Biochemist: How does an antibody hold a largely helical surface where charged side chains lie among hydrophobic ones? Our target is a DUF86 domain-containing protein.

Its sequence is: MKREFKDYVADIVDAIEKIEEFIQNRDFQDFKKDYKTVFAVIRALEIIGEAVKRIPDAIKTEYRQIPWRKIAGMRDKLIHDYSGVDIKVVWRTVKEDIPSIKPLFKEMLEKIKVE

The starting Fv is: VH: QVQLVQSGAEVKKPGASVKVSCKASGYNFLDHNINWMRQAPGQGLEWMGWIRTRLDFPKYADKFQGRVTFTLDTSISTAYMELSRLRSDDTAVYYCARKTDDEFVIAYWGQGTLVTVSS VL: DVVMTQSPLSLPVTLGQPASISCRSSQSLVDKDGINQLHWYLQKPGQSPQLLIYKASNRFSGVPDRFSGSGSGTDFTLKISRVEAEDVGVYYCMQDLDGTITFGQGTKLEIK

Here is the predicted structure of the unmutated complex.
């Protein structure tokens, strides 16, 4: 088994932690007006999705509780047509969904480091 | 207008399973998560868990881990709660609920589904 | 697990008089942004719960101004300045810090 996939799990955890830092002490109205932060959050979500895609299927079958396909496609659902980004959906994603998956990847990363 | 409409009352025997539905309308189903609570007769409210609708990813309260399953049918904007190996103390009104848009506080509740478990 | 303790559990009140309900948590409910994640609900007889106060002190839309919430950290209070007949029901505090939810035991408010 290539050990390179632990770097992708670490990238996922790092991107989640950066999202948390970026949105700290903000409400939606603050977030909506700060397009630099919105773009940084979207980029972090892309990193998560790309890193998930690079994790081998054999490893994913050992962690079936993680919604791998849904996480990989998460960024694509945030883009509307011509208008680009649904900022409210981005906000809900980072406030509600991202915190729910963080423990899964942290536990995975800890397990991989021991082995 | 946000509405959560639940399936009707059910009577079950101990050891059976029950599946309660929660149909959402008035919003995009994948934009908000669903929480499940229950309330035994004359008792307080008890949280059973949530499901992240966009991720199809549930979390269960420790008390229900291993007996409860949350599922979705996104084509009809419906969430389901299935409770297995029913006991008489599972007799309760079961609620689905959704949070507000900006404050993320539970405010929209289904009408409740009475599940009666009796021998 | 966060334990939520309400007092009193039964609250008979004369119409027009004030009422006060206490809620205490086993740990601080202040989140990383300094916001108390403590909410108050009323369940009127035969109804689903309805949100009254969110994040310790904010009245939800449509809630009369005779309802107010206060407190921080581990100790919270719901006050009704003048109890009306429509206020009868069971009051719950609820915490949703860190993705899990715990309710207090409930306080049954009755008109005596």

Structural biologist: It has to repay the cost of stripping water from those charges while covering the nonpolar surface between them. All structures and binding effects here are computed, so experiments might show something different. HC and LC mark the antibody's heavy and light chains, and numbering is sequential along each chain.

Biochemist: Does HC L55I with HC D101T cost us anything in binding?

Structural biologist: Yes, predicted binding falls sharply. In the starting design, HC Leu55 in CDR-H2 rests against target Lys70 and Asp97, while HC Asp101 in CDR-H3 forms a salt bridge with target Arg92. Isoleucine branches closer to the backbone and threonine lacks the charge. Either could matter, but the variant has no reliable bound structure to inspect.

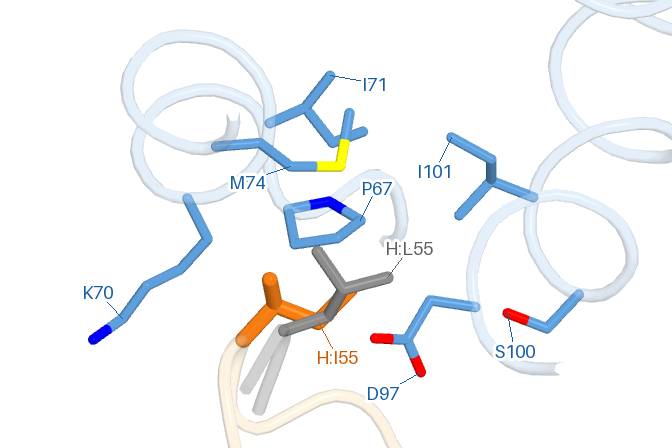
HC L55I is overlaid on the starting pose, old side chain gray and new orange, with target residues including Lys70, Ile71 and Asp97 in blue. Throughout, dashed lines are the polar contacts of just the one model drawn; a bond that most other predictions lack is treated as absent in the text.

Biochemist: Will the target be bound less tightly after HC D101Q and HC F104R?

Structural biologist: Yes, far less tightly, the model predicts, with no convincing placement. HC Phe104 in CDR-H3 lies against target Trp91, Arg92, Lys95 and Glu96. Arginine would bring positive charge beside basic residues just as glutamine removes a negative one, though their separate effects are unknown.

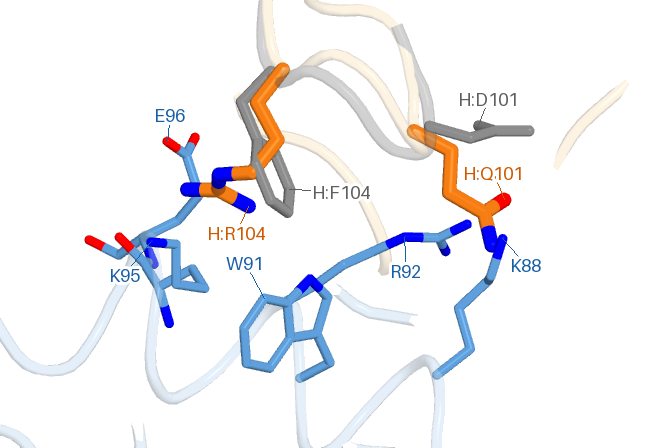
HC F104R and HC D101Q are overlaid on the starting pose beside target Lys88, Trp91, Arg92, Lys95 and Glu96.

Biochemist: Is HC R54L bad news for binding?

Structural biologist: Yes, predicted binding suffers badly. HC Arg54 in CDR-H2 only grazes target Lys70, Lys77, Val89 and Asp97. Leucine settles against target Lys77, but contacts shift elsewhere. Target Arg92 gains backbone hydrogen bonds while losing its salt bridge to HC Asp31 and its packing with HC His32, and HC Trp50 leaves target Ser100. Those indirect losses may explain the drop.

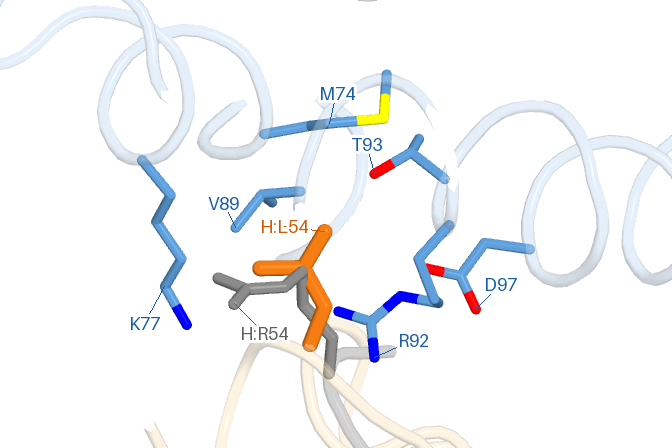
HC R54L is shown with target Lys77, Val89, Arg92 and Asp97.

Biochemist: Does HC N28I cost us any binding?

Structural biologist: No, it gains predicted binding and replaces the starting design as the current lead. Neither side chain at this CDR-H1 position keeps a steady hold on the target. Elsewhere, HC Arg52 gains packing against target Glu96, and HC Asp31 approaches the similarly charged target Asp86. These contacts don't clearly explain the gain.

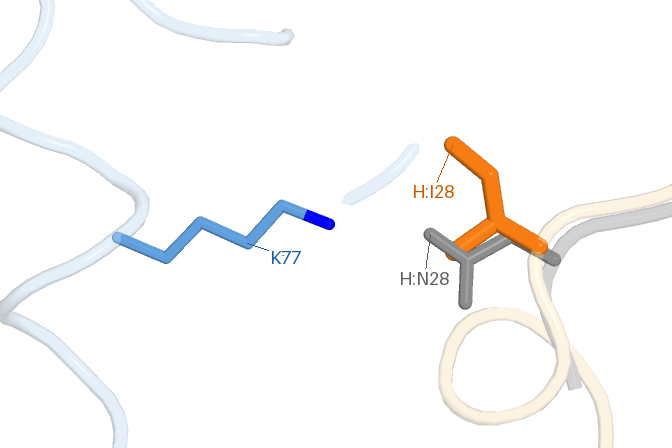
HC N28I is shown with target Lys77.

Biochemist: Will binding be looser after HC N33G and HC F57D?

Structural biologist: Yes, it is predicted to be much looser, and the bound arrangement becomes uncertain. HC Asn33 in CDR-H1 hydrogen-bonds to target Glu96 and Asp97, and HC Phe57 in CDR-H2 covers target Pro67, Ser100, Ile101 and Leu104. Glycine removes the bonding amide, while aspartate offers charge to a mostly nonpolar patch. Both are plausible liabilities.

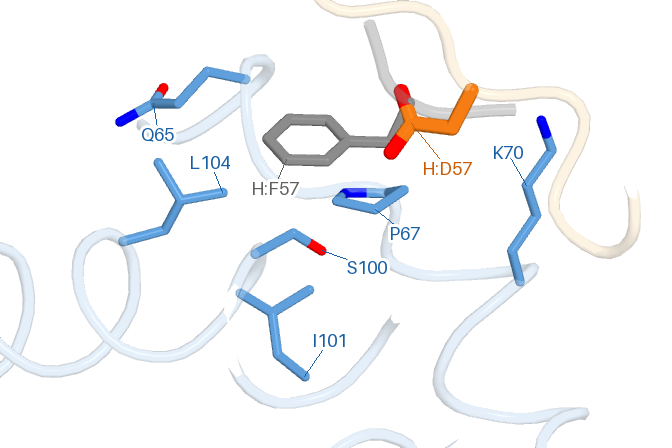
HC F57D is shown with target Pro67, Ser100, Ile101 and Leu104.

Biochemist: Frankly, is HC I28Y bad news?

Structural biologist: Yes, computed binding suffers greatly. HC Ile28 has no lasting target contact to lose, and the tyrosine variant cannot be placed reliably. The larger ring might disturb the loop, but the contacts give no explanation.

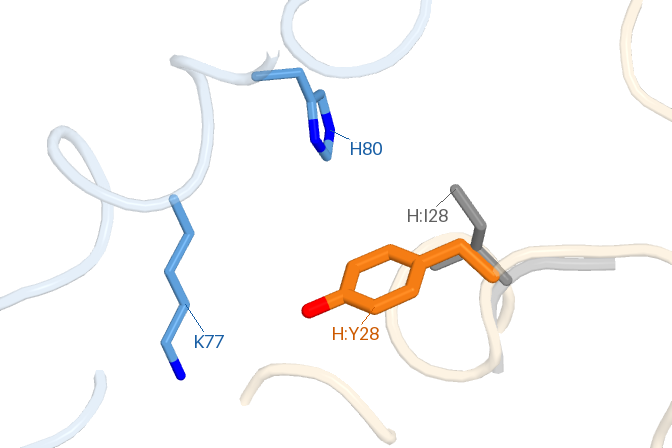
HC I28Y is shown with target Lys77 and His80.

Biochemist: Do we pay anything for HC I28T with HC R54G?

Structural biologist: Yes, a large loss of predicted binding, with no trustworthy complex. HC Arg54 sits near the positive target Lys77 in the current lead, so removing it might ease repulsion. But glycine may also loosen CDR-H2, and threonine replaces an isoleucine that is favored despite lacking steady contact. I can't divide the blame.

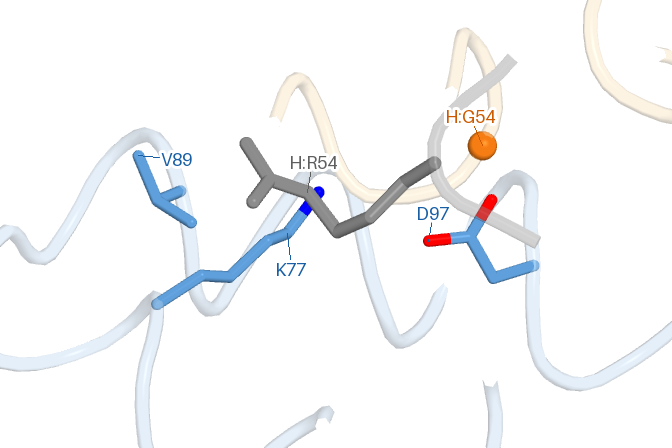
HC R54G is shown with target Lys77, Val89 and Asp97.

Biochemist: Will the target be held less tightly after HC F57S and HC D101Q?

Structural biologist: Yes, far less tightly in the prediction, which settles on no clear binding mode. Serine is probably too small and polar to cover target Pro67, Ile101 and Leu104 as phenylalanine does. Neutral glutamine also cannot reproduce the salt bridge to target Arg92.

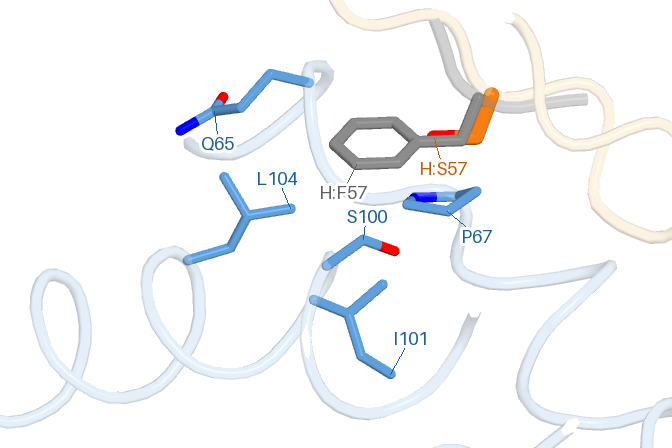
HC F57S is overlaid on the current lead's pose beside target Pro67, Ser100, Ile101 and Leu104.

Biochemist: Is HC F104V bad news for binding?

Structural biologist: Yes, modelled binding drops steeply, leaving no dependable structure. Valine stays hydrophobic, but it is short and branches right next to the backbone. I infer that it cannot reach the surface phenylalanine covers across target Trp91, Arg92, Lys95 and Glu96.

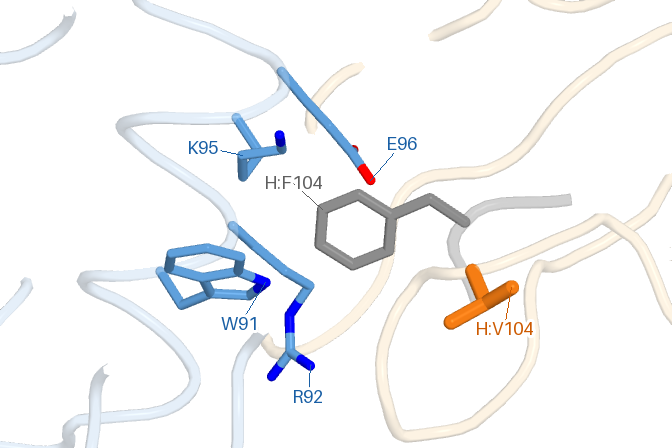
HC F104V is shown with target Trp91, Arg92, Lys95 and Glu96.

Biochemist: Does HC D102V cost us anything?

Structural biologist: No, predicted binding improves, and it joins HC N28I in the current lead. HC Asp102 in CDR-H3 forms a salt bridge with target Lys88. Valine instead nestles against target Phe28, Lys88 and Trp91, with a backbone hydrogen bond to that tryptophan. Meanwhile HC Asp101 switches its salt bridge from target Arg92 to Lys88. The benefit probably comes from covering aromatic surface while the lysine keeps a partner.

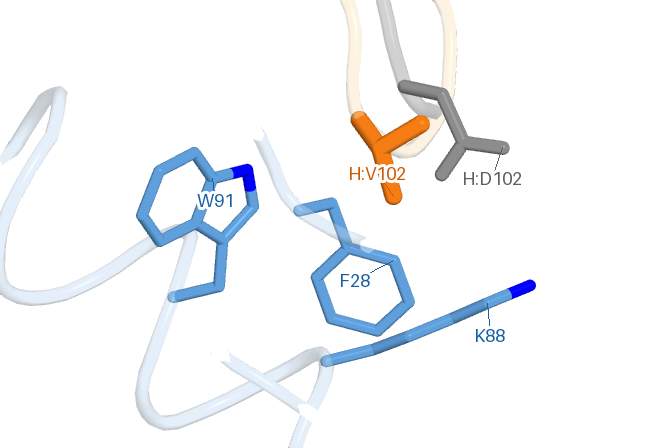
HC D102V is shown with target Phe28, Lys88 and Trp91.

Biochemist: Will the grip be weaker after HC R52Y and LC D33H?

Structural biologist: Yes, it is expected to be far weaker, with no credible placement. HC Arg52 in CDR-H2 hydrogen-bonds to the backbone of target Glu96 and leans on that residue and Ser100. LC Asp33 in CDR-L1 bonds to the backbone of target Asn25 and pairs with target Lys95. Each mutation swaps a charged group for a ring, so either could disrupt these polar contacts.

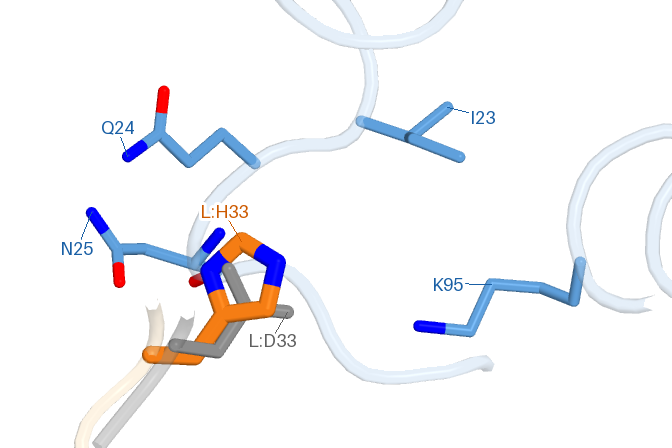
LC D33H is overlaid on the current lead's pose beside target Ile23, Gln24, Asn25 and Lys95.

Biochemist: Is HC L30D with HC R54W bad news?

Structural biologist: Yes, predicted binding suffers. HC Leu30 in CDR-H1 has no steady contact, and aspartate only brushes target Lys77 and Arg92. Tryptophan gives up the hydrogen bond HC Arg54 now makes to target Lys77's backbone, but lies along target Lys70, Met74 and Lys77, with a backbone hydrogen bond to Lys70. HC Leu55 shifts from target Lys70 and Ile71 to Pro67, and HC Arg52 leaves target Ser100. The ring may gain contacts at its neighbors' expense, though the aspartate could contribute too.

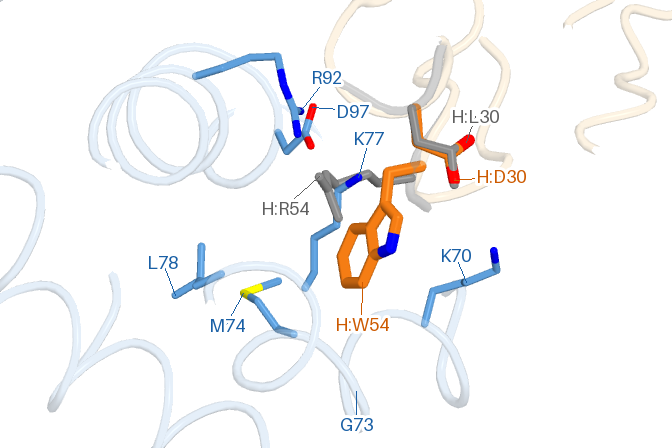
HC R54W and HC L30D are shown with target Lys70, Met74, Lys77 and Arg92.

Biochemist: Is there a binding cost to HC L55F?

Structural biologist: Yes, a heavy predicted cost. HC Leu55 fits against target Lys70, Ile71 and Asp97, whereas phenylalanine yields no reliable complex. Both are hydrophobic, which suggests that size and shape matter here.

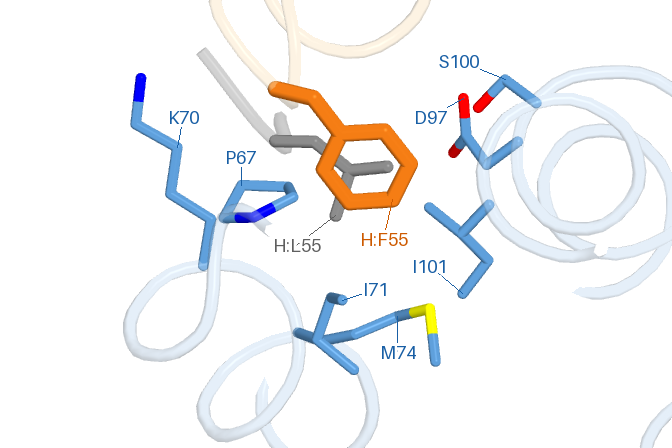
HC L55F is shown with target Lys70, Ile71, Met74 and Asp97.

Biochemist: Will the target be bound less tightly after HC F57R?

Structural biologist: Yes, much less tightly by prediction, with the orientation unresolved. Arginine is large, but its charged tip seems a poor substitute for a phenyl ring against target Pro67, Ile101 and Leu104. Unlike the aspartate and serine variants, this one isolates the position.

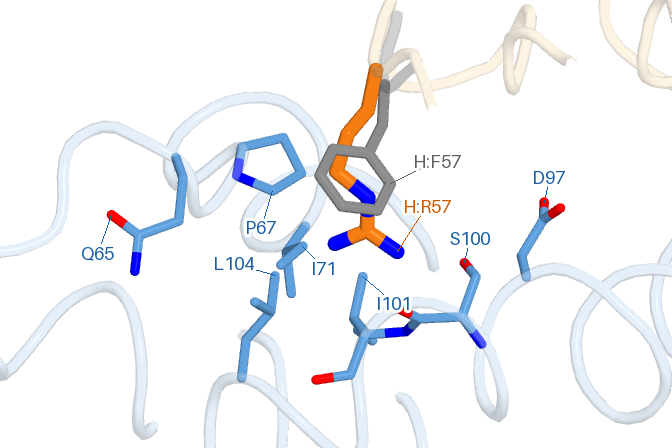
HC F57R is overlaid on the current lead's pose beside target Pro67, Ser100, Ile101 and Leu104.

Biochemist: Is HC F104L with LC I101V bad news?

Structural biologist: No, good news: predicted binding rises, and both enter the current lead. Leucine loses phenylalanine's contact with target Trp91 but keeps Arg92, Lys95 and Glu96, perhaps because it reaches farther than valine. HC Lys99 gains packing against target Glu96, and HC Asp101 a backbone hydrogen bond with target Arg92. LC position 101, in CDR-L3, has no steady target contact before or after, but could act indirectly, so neither mutation gets sole credit.

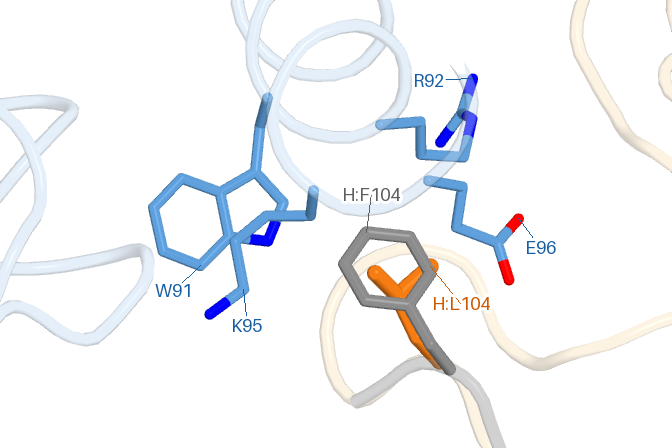
HC F104L is shown with target Trp91, Arg92, Lys95 and Glu96.

Biochemist: Does HC L55D cost us binding?

Structural biologist: Yes, the predicted loss is large, and no well-defined complex emerges. Aspartate might pair with target Lys70, but leucine also touches target Ile71 and Asp97. A carboxylate there would probably sacrifice nonpolar packing and repel the target's aspartate.

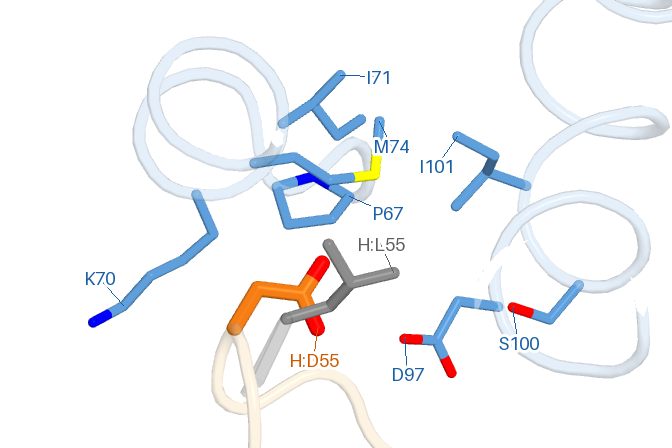
HC L55D is overlaid on the current lead's pose beside target Lys70, Ile71 and Asp97.

Biochemist: Which variant ranks best overall?

Structural biologist: The one carrying HC N28I, HC D102V, HC F104L and LC I101V. Its predicted binding is far better than the starting design's, and its interface is modelled with confidence.

Its sequence is: VH: QVQLVQSGAEVKKPGASVKVSCKASGYIFLDHNINWMRQAPGQGLEWMGWIRTRLDFPKYADKFQGRVTFTLDTSISTAYMELSRLRSDDTAVYYCARKTDVELVIAYWGQGTLVTVSS VL: DVVMTQSPLSLPVTLGQPASISCRSSQSLVDKDGINQLHWYLQKPGQSPQLLIYKASNRFSGVPDRFSGSGSGTDFTLKISRVEAEDVGVYYCMQDLDGTVTFGQGTKLEIK

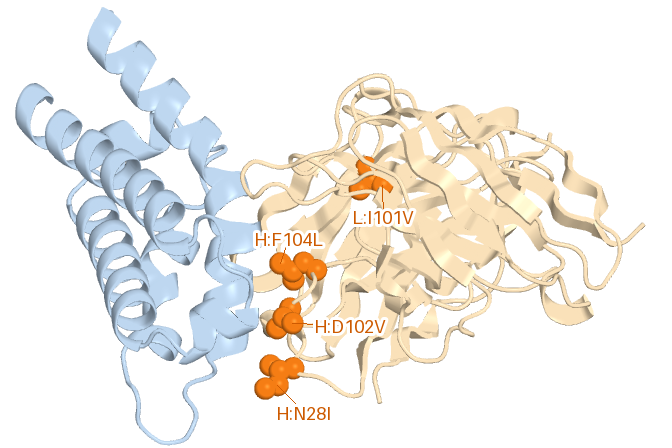
The whole final complex shows the target in pale blue and the binder in pale orange, with side chains that differ from the start as orange spheres.

Biochemist: So what does this target want from a binder?

Structural biologist: The predictions favor well-fitted hydrophobic side chains: HC Leu55 against target Lys70 and Ile71, HC Phe57 over target Pro67, Ile101 and Leu104, HC Val102 beside target Phe28 and Trp91, and HC Leu104, seen only alongside LC Val101, across target Arg92, Lys95 and Glu96. They also favor HC Ile28, for unclear reasons.

Around these, the best variant keeps polar partners, none tested alone: HC Asn33, Arg52 and Lys99 for target Glu96, HC Asp101 for target Lys88, and LC Asp33 for target Lys95.

The predictions argue against charge at HC 55 or 57, an aromatic ring at HC 28 or 55, and a side chain as short as valine at HC 104. They also favor keeping HC Arg54, since every variant replacing it fares worse despite its modest contacts.